# Substitutions in a minibinder against Hamiltosporidium guanylate kinase

The starting design, a 67-residue minibinder, laid a four-stranded sheet against guanylate kinase from Hamiltosporidium.

Target sequence: MYVVISGPSGSGKSSVIKLLMANNTNIKFSISYTTRQKRCEEKENIDYHFVSKETFLEMVKQKRFVEYTLYNDNYYGTPFCEEHENEIIIFDLDRNGVKSLMNSGVKCLFIYIHCDVENLKERLYKRLGNSISQENLNDIEKRISRIEKDLEVFRKEDYDLVVENSDLYQTYKTVEEFILNK

Starting binder sequence: EEFEYFEVSRKGRYYLVIFMENKDGDKIIFIFREDEDGDFEFQRKYDADELEKFTEEEAEKALEELQ

Binder Phe3, Met20 and Phe30 gathered around target Leu19, while binder Phe32 and Phe42 rested on target Lys18. Binder Glu7, Glu34 and Asp37 formed salt bridges with target arginines.

Every structure and binding outcome here was computed rather than measured. Each step altered the current lead, the best design up to that point, and all substitutions were in the binder.

## Step 1: Lys23→Glu, Glu34→Arg, Phe42→Pro

Introducing Lys23→Glu, Glu34→Arg and Phe42→Pro greatly impaired predicted binding, and no reliable pose emerged. Glu34 had paired with target Arg127 and Arg143, which would probably repel an arginine. Proline also suits strands poorly, and loop residue Lys23 had hydrogen-bonded to target Asn23 and Asn24, so blame could not be assigned.

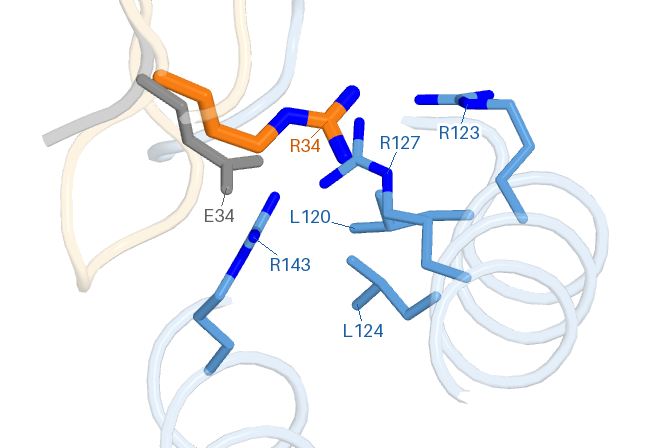
Glu34→Arg overlaid on the earlier pose near target Arg127 and Arg143, with the old side chain gray, the new orange and target residues blue. These views use one predicted model apiece and draw its polar contacts as dashes; the text follows the consensus of the predictions, so the two can differ.

## Step 2: Phe3→Gln, Lys23→Gln, Asp37→Gln

I'd call Phe3→Gln, Lys23→Gln and Asp37→Gln a losing combination for predicted binding. The variant's placement was uncertain. Glutamine may have been too polar to replace Phe3 against target Leu19, Leu168 and Tyr169, and it lacked the charge for Asp37's salt bridge to target Arg146.

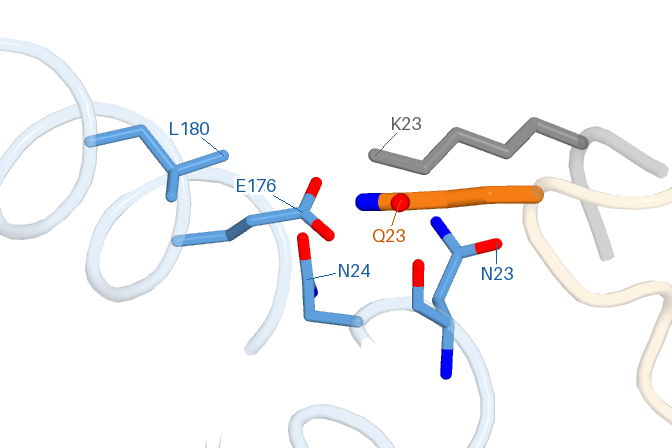
Lys23→Gln overlaid on the earlier pose near target Asn23, Asn24 and Glu176.

## Step 3: Tyr5→Met, Asn22→Lys

Tyr5→Met with Asn22→Lys greatly improved predicted affinity, giving a new lead. On the first strand, Tyr5 had only grazed target Leu168, whereas flexible, nonpolar methionine settled against it, a plausible source of the gain. Lys22 still touched target Asn23 but lacked asparagine's hydrogen bond to the target Ala22 backbone. Binder Met20 also lost target Tyr172, and binder Lys23 its bond to target Asn24.

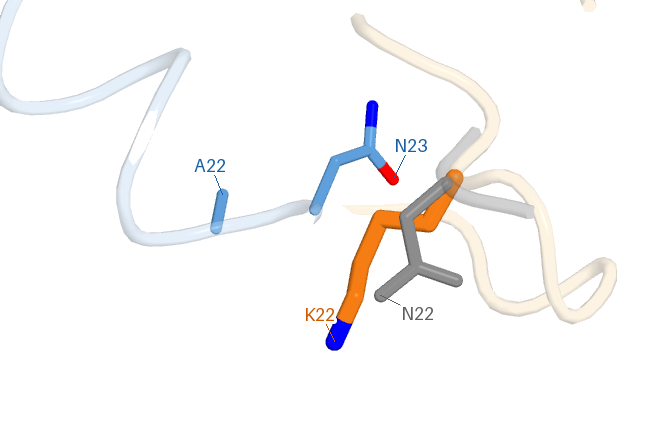
Asn22→Lys beside target Ala22 and Asn23.

## Step 4: Met5→His, Lys27→Arg, Asp37→Glu

Relative to the current lead, Met5→His, Lys27→Arg and Asp37→Glu made the modelled interaction far weaker, with no dependable pose. Lys27 had made no lasting target contact, and position 37 kept its charge. Polar histidine beside target Leu168 was therefore the likeliest culprit.

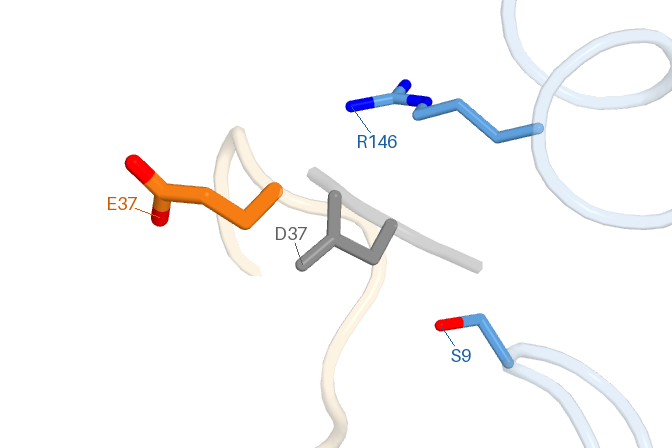
Asp37→Glu overlaid on the earlier pose near target Ser9 and Arg146.

## Step 5: Glu7→Val, Lys23→His, Asp39→Tyr

The computed verdict on Glu7→Val, Lys23→His and Asp39→Tyr was sharply reduced binding. In the lead, Glu7 paired with target Arg127, Lys23 paired with target Glu176, and Asp39 hydrogen-bonded to the target Gly10 backbone. Removing these charges could explain why no convincing complex formed.

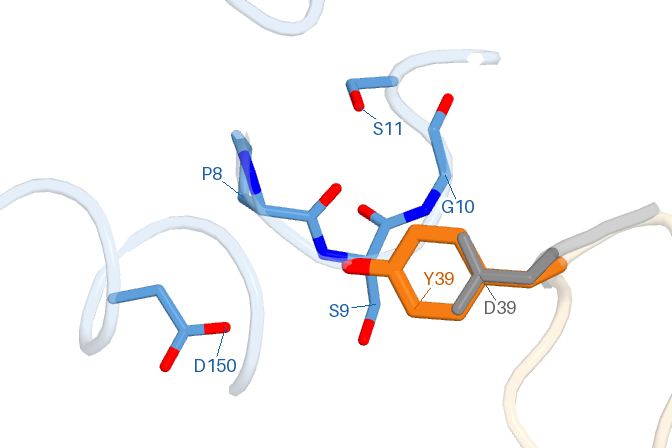
Asp39→Tyr overlaid on the earlier pose near target Ser9, Gly10 and Ser11.

## Step 6: Tyr14→Trp, Lys22→Phe

Per the model, Tyr14→Trp with Lys22→Phe probably lowered affinity a great deal. Tyr14 had lain against target Arg127, and Lys22 against target Asn23. Bulkier rings may have crowded these polar neighbours, though the pose was too uncertain to tell.

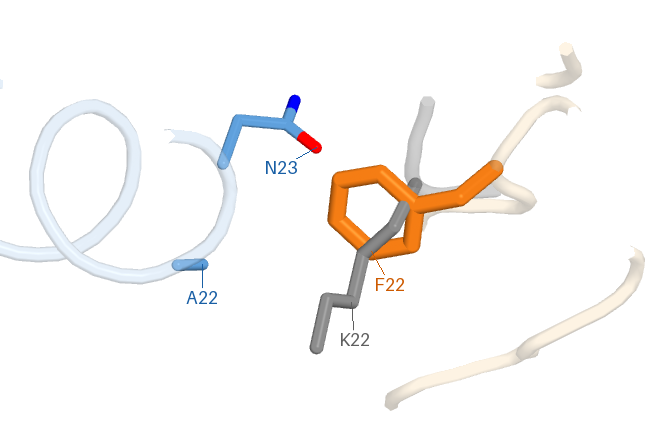
Lys22→Phe overlaid on the earlier pose near target Ala22 and Asn23.

## Step 7: Leu16→Met, Lys22→Glu, Glu36→Arg

With Leu16→Met, Lys22→Glu and Glu36→Arg, predicted binding was severely impaired and the pose unresolved. Leu16 had only brushed target Ser15 and Leu168. The charge reversals seemed more suspect, particularly at position 36, which had lain close to positively charged target Arg146.

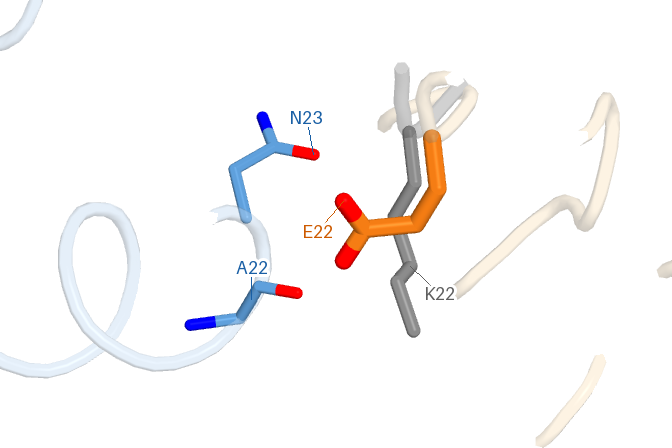
Lys22→Glu overlaid on the earlier pose near target Ala22 and Asn23.

## Step 8: Phe3→Met, Gly38→Gln

I'd rate Phe3→Met with Gly38→Gln a heavy loser for predicted binding. No trustworthy pose remained. Methionine may have covered target Leu19, Leu168 and Tyr169 less well than a flat ring. Alternatively, glutamine may not have fitted where glycine had skimmed target Gly10 and Arg143.

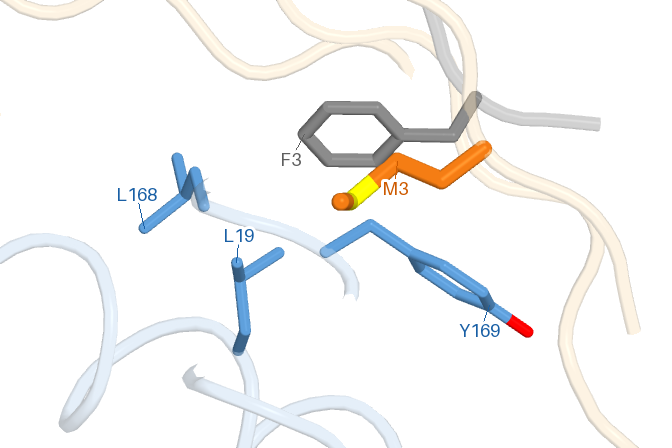
Phe3→Met with target Leu19, Leu168 and Tyr169.

## Step 9: Phe3→Tyr, Glu36→Trp, Asp37→Asn

Phe3→Tyr, Glu36→Trp and Asp37→Asn greatly weakened predicted affinity and left the binder's position unclear. Tyrosine added a hydroxyl at a largely hydrophobic contact, while the loop shed negative charge beside target Arg146. Either could have been costly.

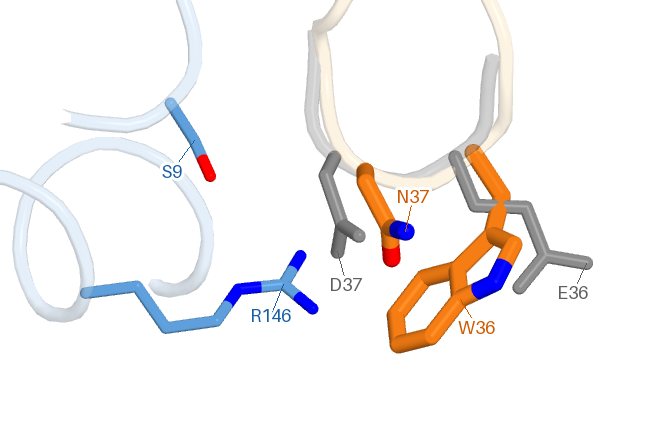
Asp37→Asn and Glu36→Trp overlaid on the earlier pose near target Ser9 and Arg146.

## Step 10: Met20→Trp, Lys23→Tyr, Asp39→Leu

Against the current lead, Met20→Trp, Lys23→Tyr and Asp39→Leu made the computed interaction much weaker. The binder docked differently. Position 20 moved from target Leu19 to Ser9, position 23 from target Asn23 and Glu176 to Thr69, Tyr71 and Tyr76, and position 39 from target Ser9 and Gly10 to Arg127. Added bulk and lost polar anchors may have disfavored the original fit.

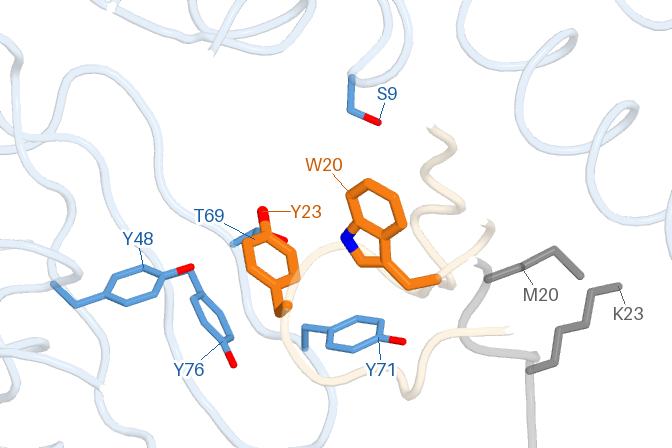
Lys23→Tyr and Met20→Trp with target Ser9, Thr69, Tyr71 and Tyr76, the old binder overlaid on the new pose.

## Step 11: Phe32→Lys, Phe42→Leu

The verdict on Phe32→Lys with Phe42→Leu was greatly reduced predicted binding, without a credible pose. Both rings had rested on target Lys18, and Phe32 also on target Ser15. Aromatic faces suit lysine's long hydrocarbon stem, whereas another lysine would bring like charges together and leucine would offer less surface.

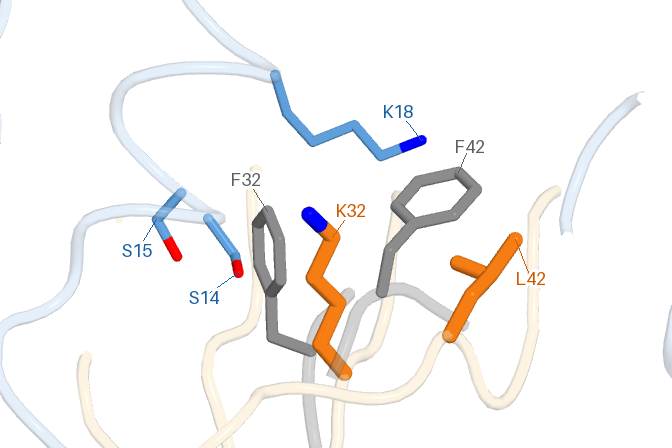
Phe32→Lys and Phe42→Leu with target Ser14, Ser15 and Lys18.

## Step 12: Lys23→Glu, Asp39→Glu

Per the model, Lys23→Glu with Asp39→Glu probably cut affinity steeply. Glu39 preserved aspartate's contacts with target Ser9 and Gly10, and binder Lys22 gained a hydrogen bond to the target Ala22 backbone. Glu23, however, lost lysine's hold on target Asn23 and Glu176, suggesting that the charge reversal did the damage.

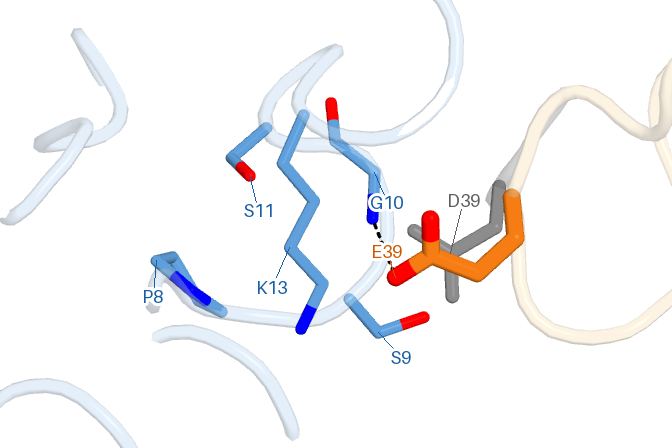
Asp39→Glu beside target Ser9, Gly10, Ser11 and Lys13.

## Step 13: Ile18→Lys, Asp37→Leu

Introducing Ile18→Lys and Asp37→Leu badly impaired predicted binding and left no well-defined complex. Ile18 had lightly touched target Leu19 and Leu168, probably poor company for a charge. Leucine at position 37 could not form a salt bridge with target Arg146.

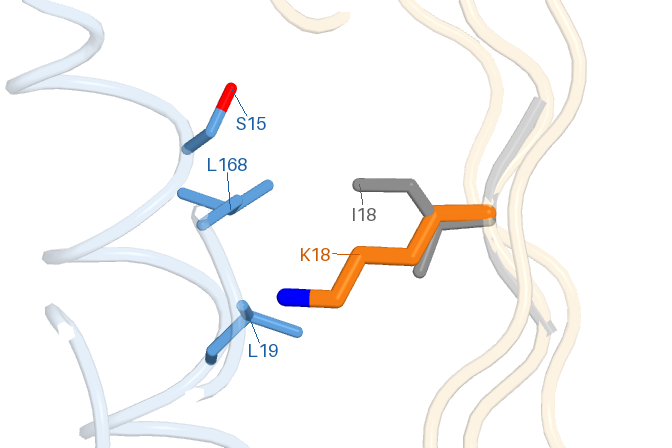
Ile18→Lys overlaid on the earlier pose near target Ser15, Leu19 and Leu168.

## Step 14: Asp37→Glu, Glu60→Arg

I'd call Asp37→Glu with Glu60→Arg a winner for predicted binding, and both were carried forward. The longer Glu37 kept the salt bridge to target Arg146, lay against that residue, and added backbone hydrogen bonds to it and to target Ser9. This suggested that glutamate had not caused the loss in step 4. Position 60, in the binder's helix, stayed out of lasting contact, although an indirect effect remained possible.

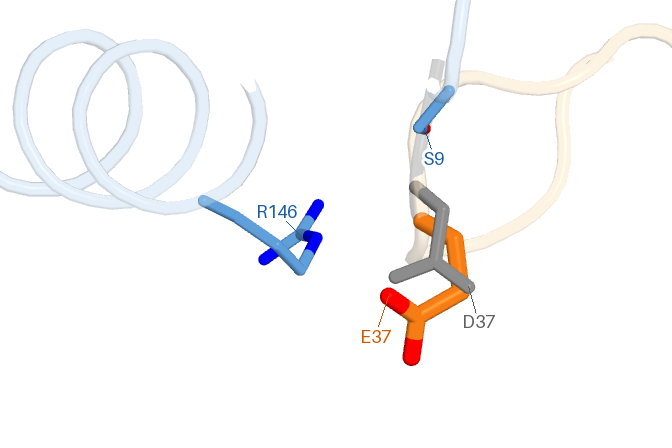
Asp37→Glu with target Ser9 and Arg146.

## Step 15: Ile18→Val, Phe30→Leu, Glu41→Lys

Ile18→Val, Phe30→Leu and Glu41→Lys improved predicted affinity, and all were kept. Val18 grazed only target Leu19, Leu30 merely brushed target Leu19 and Ala22 where phenylalanine had packed, and Lys41 came just within reach of target Ser14. Binder Lys23 regained its bond to target Asn24, but Glu37 lost its salt bridge and Phe40 a backbone hydrogen bond to target Ser14. These contacts did not readily explain the gain.

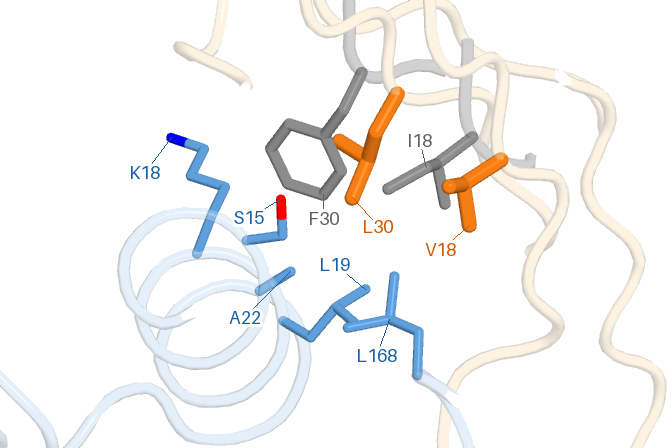
Phe30→Leu and Ile18→Val with target Lys18, Leu19, Ala22 and Leu168.

## The final design

The step 15 design was the best overall, with a confidently modelled interface and far better predicted binding than the start. It carried Tyr5→Met, Ile18→Val, Asn22→Lys, Phe30→Leu, Asp37→Glu, Glu41→Lys and Glu60→Arg.

Final binder sequence: EEFEMFEVSRKGRYYLVVFMEKKDGDKIILIFREDEEGDFKFQRKYDADELEKFTEEEARKALEELQ

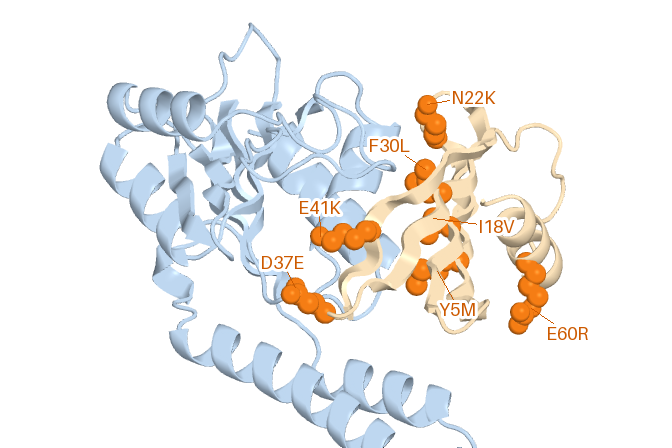
The final complex, with the target pale blue, the binder pale orange and side chains that differ from the start as orange spheres.

## What this target wants from a binder

No substitution was tested alone, so these preferences are inferences. The predictions favored nonpolar binder residues (Phe3, Met5 and Met20) over the target's Leu19, Leu168 and Tyr169 patch, with smaller aliphatic side chains accepted at binder positions 18 and 30. They also favored binder rings against long basic side chains: Phe32 and Phe42 on target Lys18, and Tyr14 on target Arg127.

Among polar contacts, they favored acidic binder residues at 7 and 34 for target Arg127 and Arg143, and at 37 and 39 by the target's Ser9–Gly10 loop. Binder Lys22 and Lys23 suited target Asn23, with Lys23 also reaching target Asn24 and Glu176.

The predictions disfavored designs that put polar groups into the hydrophobic patch, removed or reversed these charges, or added bulk at binder positions 14, 20, 38 or 39.